An arginine flanked by lysines gives a strongly basic character to one helix of the target, a DUF1543 domain-containing protein from an Actinomycetes bacterium. The binder, an antibody Fv, covers this helix and the neighbouring loops and strand.

Target: MSKLYAVLLGGSGGPGRLSEDHETVFVVADTEKSARQQARAKWSGHGKGHVDALECLDVIDGHRVMLEGGAAPSQGVFISYNDEPFDEGND

Starting design: VH: EVQLVESGGGVVQPGGSLRLSCVASGFTFSDYSMNWVRQAPGKGLEWVAFVSFDGILKYYAESVRGRFTISRDDSKNTVFLQMDSLRPEDTAIYYCAKEYESDDPFYDDDVLDHWGQGTLVTVSS VL: QSALTQPASVSGSPGQSITISCTGTTSPFRSEDPVSWYQQHPGKAPKAIIFDDDKLFSGISNRFSGSKFGNTASLTISGLQAEDEADYYCAAAASKFIQLFGGGTKVTVL

Predicted structure:
Amino acid sequence: MSKLYAVLLGGSGGPGRLSEDHETVFVVADTEKSARQQARAKWSGHGKGHVDALECLDVIDGHRVMLEGGAAPSQGVFISYNDEPFDEGND
Amino acid sequence: EVQLVESGGGVVQPGGSLRLSCVASGFTFSDYSMNWVRQAPGKGLEWVAFVSFDGILKYYAESVRGRFTISRDDSKNTVFLQMDSLRPEDTAIYYCAKEYESDDPFYDDDVLDHWGQGTLVTVSS
Amino acid sequence: QSALTQPASVSGSPGQSITISCTGTTSPFRSEDPVSWYQQHPGKAPKAIIFDDDKLFSGISNRFSGSKFGNTASLTISGLQAEDEADYYCAAAASKFIQLFGGGTKVTVL
Repeated sequence: MSKLYAVLLGGSGGPGRLSEDHETVFVVADTEKSARQQARAKWSGHGKGHVDALECLDVIDGHRVMLEGGAAPSQGVFISYNDEPFDEGND
Repeated sequence: EVQLVESGGGVVQPGGSLRLSCVASGFTFSDYSMNWVRQAPGKGLEWVAFVSFDGILKYYAESVRGRFTISRDDSKNTVFLQMDSLRPEDTAIYYCAKEYESDDPFYDDDVLDHWGQGTLVTVSS
Repeated sequence: QSALTQPASVSGSPGQSITISCTGTTSPFRSEDPVSWYQQHPGKAPKAIIFDDDKLFSGISNRFSGSKFGNTASLTISGLQAEDEADYYCAAAASKFIQLFGGGTKVTVL
């Protein structure tokens, strides 16, 4: 049975960066193992990335999460941040 | 006790097709991602293709993308490599390899811990 | 072609230690980019010896050790023996699930 997972990914911030980059991605998978692997496929940072945390979104604020098939959105859902103020280099 | 047995290699003309099979035993096949790796005569190892344990993710070396298709049939403990539009540079021994699985659920290592003996593909006119 | 550069050959005498380098040329190794090592005797399939930079597979002699520093991974064979004469390949992910192998190093025991 497919479930919705939120997966926190971490990985290299690229050349010259000391801190990791992090992304939260969302995946639909039948198992936690599949969710971790599919999430790593969505890593947009440098290198291959790794899974820092995973949570099954089964019930949110007293509401059960139900999945229904649909058309893909025009772009995926990404949440990204840096551990330090490093955007100094790109004007 | 882990065994991977490749078959389906042979001699084929350029532009031809072959389908390789790799039958697995000695482990729970559906728990493991599988890979194909090739080695041209006198050359090094070249990774070719990957299929995830659940069959959802597939990746290919750029040199074969669009020509080769990896697949798996867990009911037969078998991974396949369909090779179309074959070229002389595809001549190689093709190995089937199993990915290592760690006890740590957050560990994700791509190391290939067991290999078959390979099947020879020769593409010549 | 490969982003992982190895010397073509390394030789040593029985009992010596030798080291095989594996240098990332386009993407420096990071802590999240584990390196593995494979041994291949002539006419045989490759055999995994090291994973995760420095961990030995069960049944592999502890004469083999791995390390990684900067953009270079290293495989060291101590107490070199005749049966260590083989080709050795490093491997790492190029991205996500895409693997790269080094060009291979032939080890000769003199």

All structures and outcomes here come from computation, and none has been measured at the bench. Numbering is sequential along each chain. Binder residues are marked heavy or light, and all others belong to the target.

The arginine is Arg40, which initially forms a salt bridge with heavy Asp108. CDR-H2 lies along the same helix, from Lys33 to Ala41, while CDR-H3 and CDR-L3 meet around Lys48 in a nearby loop. Each trial is compared with the working design, the best so far, and its edits are kept only if they improve on it.

## Trial 1: Heavy 33 and 52

Heavy S33T + S52Y is predicted to be severely damaging. Heavy Ser33 hydrogen-bonds to Gln37, and heavy Ser52 grazes the same residue. The variant cannot be placed reliably on the target. A branched threonine or a large tyrosine could crowd Gln37, but their effects cannot be separated.

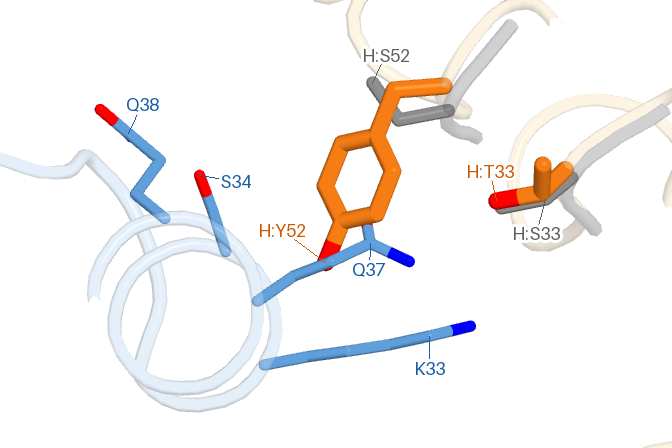
Heavy S33T + S52Y laid onto the earlier pose near Lys33, Ser34, Gln37 and Gln38, with old side chains gray, new ones orange and target residues blue. The close-ups each come from a single predicted structure, whose polar contacts are dashed; only those that persist from model to model count as bonds in the text.

## Trial 2: Heavy 57 and light 96

The prediction for heavy L57W + light K96I is also very damaging. Heavy Leu57 rests against Gln37 and Ala41, while light Lys96 touches Ala41 and Trp43 and hydrogen-bonds to the Ala41 backbone. No dependable pose remains. Tryptophan may be too bulky, or isoleucine may lack a needed donor.

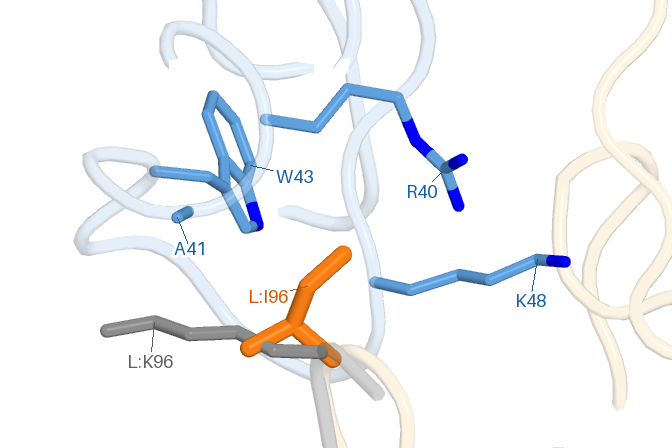
Light K96I beside Arg40, Ala41, Trp43 and Lys48.

## Trial 3: Light 93

Light A93P is predicted to be tolerated. Proline lies against Lys48 as alanine does, although heavy Phe106 loses touch with Arg36. Either compact hydrocarbon side chain seems to suit the lysine's aliphatic stem. With no gain, alanine stays.

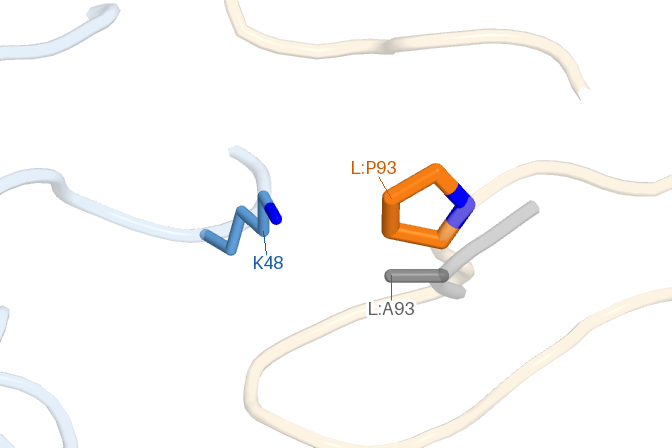
Light A93P beside Lys48.

## Trial 4: Heavy 57

On its own, heavy L57A is predicted to be damaging, and the variant's position on the target becomes uncertain. Alanine is probably too short to cover Gln37 and Ala41 as leucine does, leaving part of the helix face unfilled.

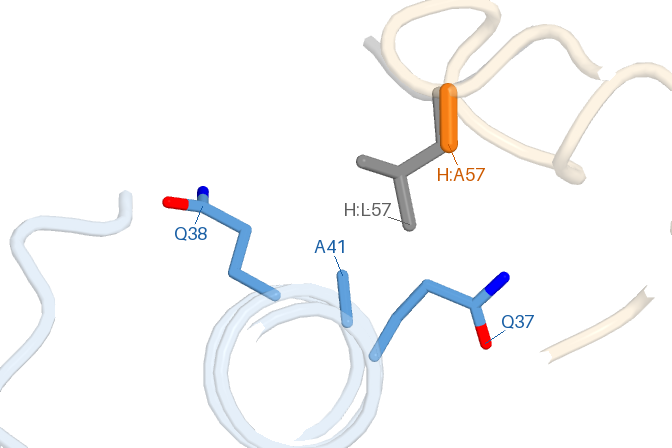
Heavy L57A near Gln37, Gln38 and Ala41.

## Trial 5: Heavy 33 and light 29

Heavy S33N + light F29L is predicted to be advantageous, and both edits enter the working design. Asparagine preserves serine's hydrogen bond to Gln37, offering an amide that can both donate and accept. Light position 29 makes no lasting target contact before or after, but light Glu32 no longer sits close to the like-charged Glu20. Reduced repulsion may contribute, though neither edit can be credited alone.

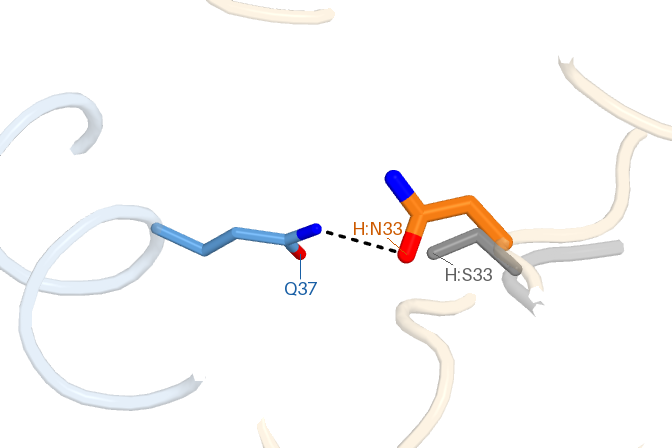
Heavy S33N beside Gln37.

## Trial 6: Heavy 53 and light 27

For heavy F53Y + light S27R, the predicted effect is highly damaging. Heavy Phe53 lies across Lys33, Ser34 and Gln37, whereas light Ser27 has no persistent target contact. The variant finds no convincing pose. An added hydroxyl may fit poorly against the helix, but the arginine could also disturb CDR-L1.

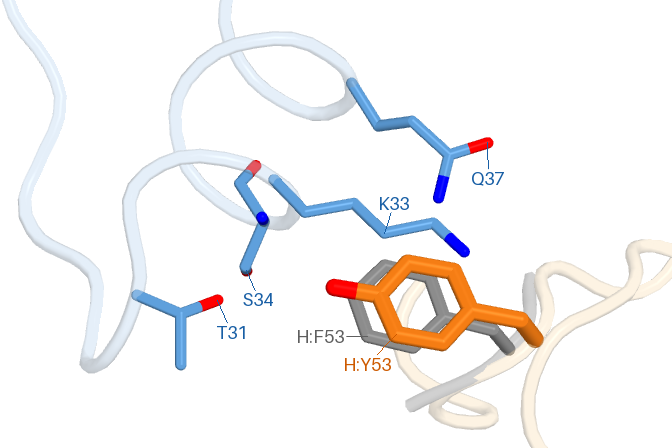
Heavy F53Y near Thr31, Lys33, Ser34 and Gln37.

## Trial 7: Heavy 108 and light 29

Heavy D108N + light L29V is predicted to be tolerated, without earning a place in the working design. Asparagine gives up aspartate's salt bridge to Arg40 but still rests against it and keeps the backbone hydrogen bond to Lys48. Light position 29 stays out of steady contact, light Glu32 again approaches Glu20, and heavy Phe106 leaves Arg36. The charge at heavy 108 seems dispensable, perhaps because heavy Asp110 also pairs with Arg40 in the working design.

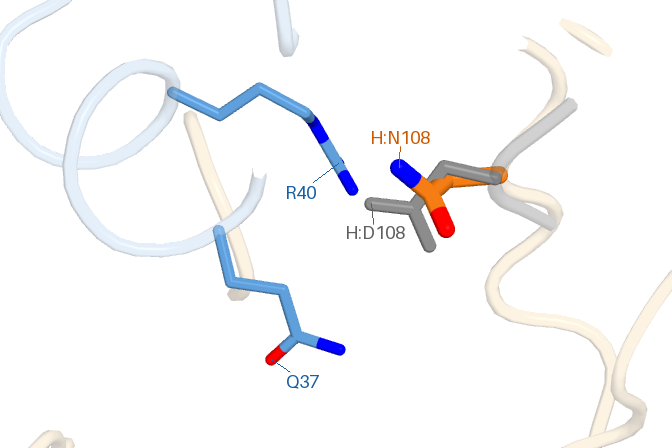
Heavy D108N near Gln37 and Arg40.

## Trial 8: Heavy 52 and light 96

Combining heavy S52H + light K96Y is predicted to be severely damaging. Rings replace the small serine beside Gln37 and the flexible lysine against Ala41, and no trustworthy pose results. Either could obstruct the approach to the helix.

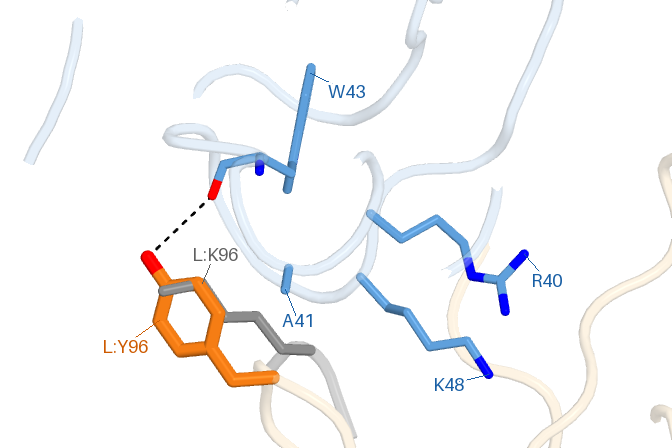
Light K96Y near Arg40, Ala41, Trp43 and Lys48.

## Trial 9: Heavy 57 and light 93

A damaging result is predicted for heavy L57V + light A93D. Valine keeps leucine's contact with Ala41 but trades Gln37 for Gln38. Aspartate stays against Lys48 and adds a salt bridge, and heavy Tyr59 gains a hydrogen bond to the Ala41 backbone. However, light Pro34 leaves Lys48, heavy Phe106 leaves Arg36, and light Glu32 nears Glu20. The new polar bonds apparently fail to repay the lost packing and added repulsion.

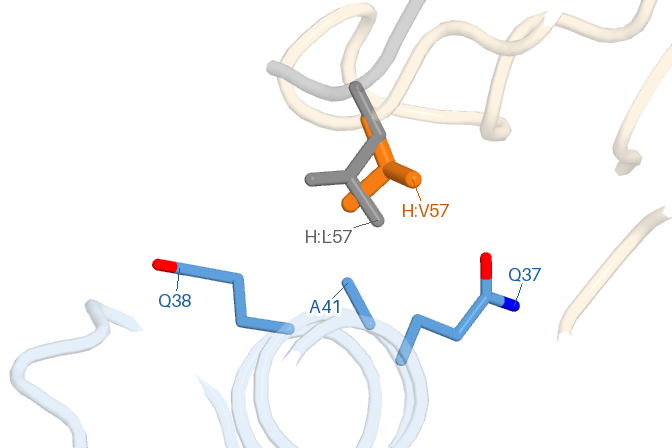
Heavy L57V near Gln37, Gln38 and Ala41.

## Trial 10: Light 94

Light A94Y is predicted to be damaging. Alanine only brushes Gly47, and with tyrosine the main chain hydrogen-bonds to the Lys48 backbone. Meanwhile, light Ala93 loses Lys48 and heavy Asp110 loses its salt bridge to Arg40. The ring may shift the loop at its neighbours' expense.

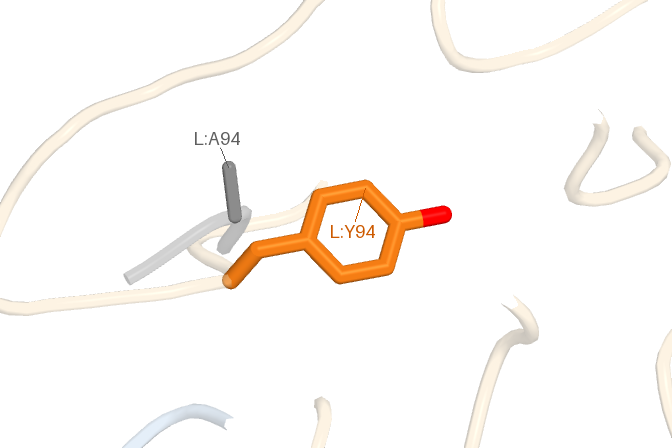
Light A94Y, with no target residue close enough to be drawn.

## Trial 11: Heavy 33 and light 33

Together, heavy N33I + light D33L are predicted to be very damaging, leaving the binding pose unresolved. Isoleucine cannot reproduce asparagine's side-chain hydrogen bond to Gln37, a plausible cause. The leucine, replacing an aspartate that skims Gly47, may share responsibility.

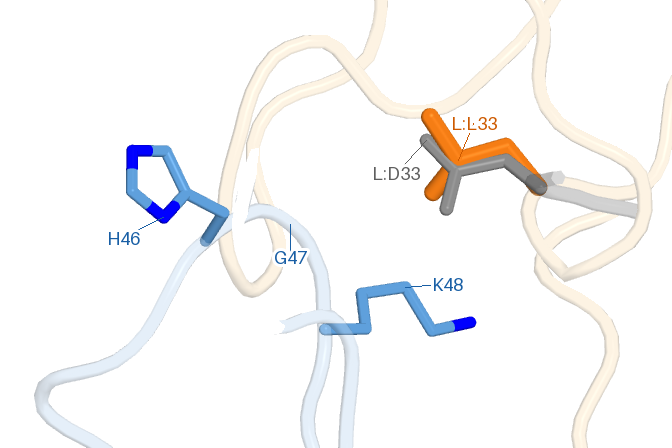
Light D33L near His46, Gly47 and Lys48.

## Trial 12: Light 32 and 93

Light E32R + A93V is predicted to be advantageous and is carried forward. The glutamate scarcely reaches Ser12, whereas arginine lies against Glu20 and His50 and forms a salt bridge with Glu20. Valine keeps alanine's contact with Lys48, and light Lys96 gains hydrogen bonds involving Arg40 and the Ala41 backbone. Charge reversal beside an acidic residue is an appealing explanation, but the larger valine may help too.

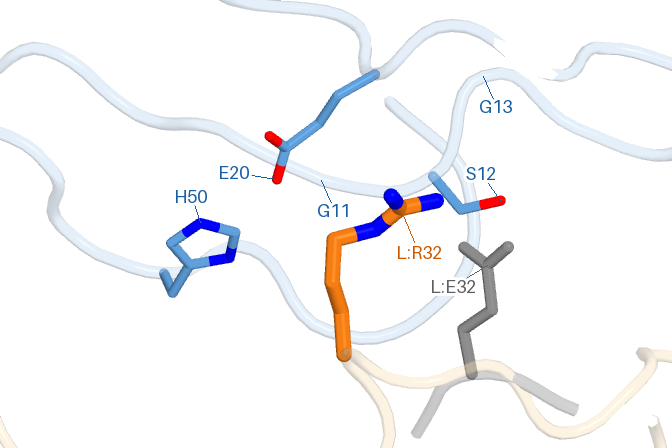
Light E32R near Ser12, Glu20 and His50, with the old binder laid onto the new pose.

## Trial 13: Heavy 52 and 101

With heavy S52H + E101Q, the prediction is severely damaging, and the complex cannot be modelled with confidence. Glutamine cannot form glutamate's salt bridge to Lys33, while histidine again adds bulk beside Gln37. Every trial with a ring at heavy 52 fares very poorly, which suggests crowding, although each includes another edit.

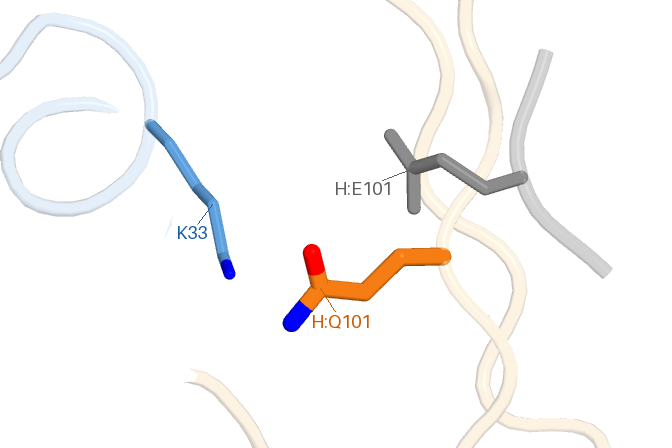
Heavy E101Q beside Lys33.

## Trial 14: Heavy 105 and light 97

Heavy P105V + light F97Y is predicted to be tolerated but is not adopted. Valine retains proline's hydrogen bond to Arg36, which needs only the binder's main chain. Tyrosine keeps phenylalanine's packing against Gln37 and Arg40, loses Ala41, and hydrogen-bonds to the Gln37 backbone. Heavy Leu57 picks up Gln38, while light Lys96 loses a bond to the Trp43 backbone. These exchanges appear to balance.

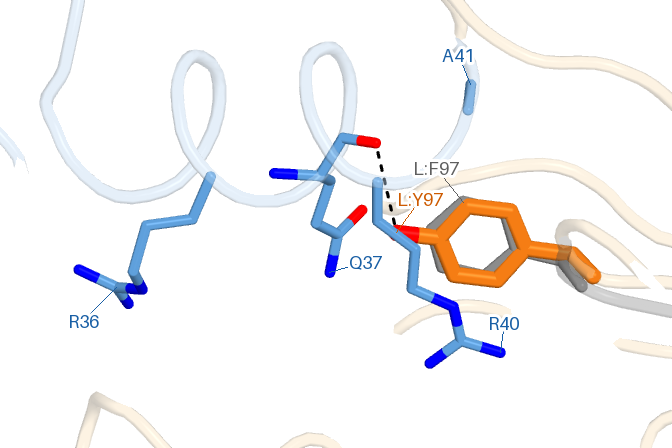
Light F97Y near Arg36, Gln37, Arg40 and Ala41.

## Trial 15: Heavy 59 and light 32

Heavy Y59T + light R32L is likewise predicted to be tolerated, and the working design stands. Threonine gives up tyrosine's marginal contact with Ala41. Leucine loses arginine's His50 contact and Glu20 salt bridge, settling against Gly11, Ser12 and Glu20. Light Ser95 gains a main-chain bond to Gly47 and heavy Leu57 reaches Gln38, as light Lys96 loses its bond to Arg40. Packing can apparently substitute for positive charge at light 32.

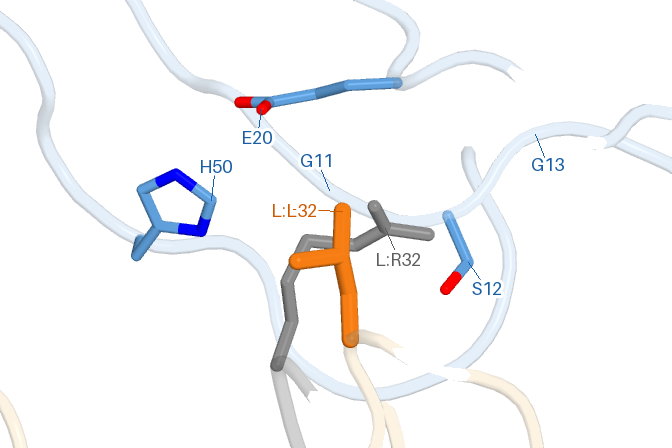
Light R32L near Gly11, Ser12, Glu20 and His50.

## Trial 16: Heavy 110

The single edit heavy D110W is predicted to be damaging. Aspartate forms salt bridges with Arg40 and Lys48, whereas tryptophan makes no stable target contact. Light Lys96 also exchanges its bond to Trp43 for one to Gly47. A small acid seems far better matched to this basic patch than a large neutral ring.

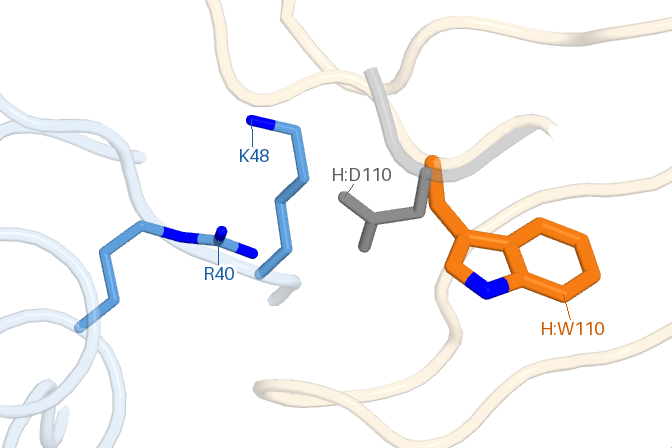
Heavy D110W near Arg40 and Lys48.

## Trial 17: Heavy 105 and 108

Heavy P105I + D108Y is predicted to be highly damaging. Isoleucine loses proline's backbone bond to Arg36. Tyrosine keeps aspartate's backbone bond to Lys48 but abandons Arg40 and lies against His50. Heavy Phe106 also loses Val51, and light Lys96 its bond to Arg40. Since valine and asparagine are tolerated at these respective positions, extra bulk displacing CDR-H3 is a likelier cause than lost charge alone.

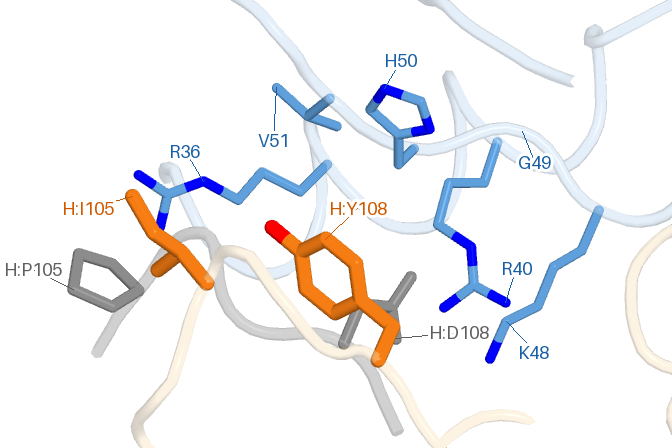
Heavy P105I + D108Y near Arg36, Arg40, Lys48, His50 and Val51.

## Trial 18: Heavy 109

For heavy D109Y, the predicted effect is advantageous, and the edit is kept. Aspartate makes only glancing contact with Lys48, and tyrosine has no consistent target partner. Light Arg32 even loses its packing and salt bridge with Glu20, though it remains against His50. The contacts do not explain the gain.

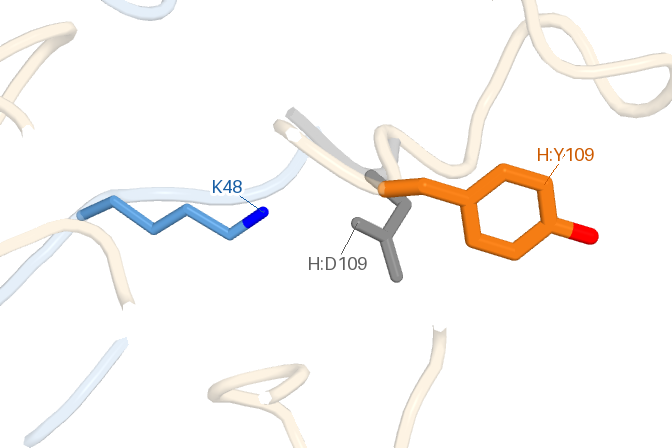
Heavy D109Y near Lys48.

## The resulting design

The best design overall carries heavy S33N + D109Y and light F29L + E32R + A93V. It is predicted to be far better than the starting design, with moderate confidence in the modelled interface.

Final design: VH: EVQLVESGGGVVQPGGSLRLSCVASGFTFSDYNMNWVRQAPGKGLEWVAFVSFDGILKYYAESVRGRFTISRDDSKNTVFLQMDSLRPEDTAIYYCAKEYESDDPFYDYDVLDHWGQGTLVTVSS VL: QSALTQPASVSGSPGQSITISCTGTTSPLRSRDPVSWYQQHPGKAPKAIIFDDDKLFSGISNRFSGSKFGNTASLTISGLQAEDEADYYCAAVASKFIQLFGGGTKVTVL

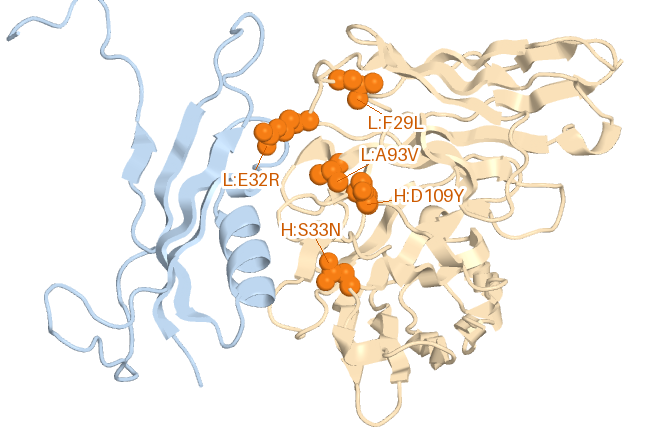
The whole final complex, with the target pale blue, the binder pale orange and side chains that differ from the start as orange spheres.

Along the target's helix, the predictions favor a small polar partner for Gln37 at heavy 33, serine at heavy 52, phenylalanine at heavy 53 and leucine at heavy 57. An aromatic ring at light 97 covers Gln37 and Arg40, light Lys96 bonds to the backbone around Ala41, and heavy Glu101 pairs with Lys33. Most of these preferences rest on paired edits, so heavy Leu57, tested alone, has the firmest support.

At Arg40 and Lys48, the predictions favor aspartate at heavy 110, aspartate or asparagine at heavy 108, and a compact nonpolar residue at light 93. Near Glu20, arginine or leucine serves at light 32, and tyrosine is preferred at heavy 109 for reasons that remain unclear. They disfavor shortening heavy 57, placing large rings at heavy 52, 108 or 110 or light 94, and gaining a polar bond at the cost of the packing around it.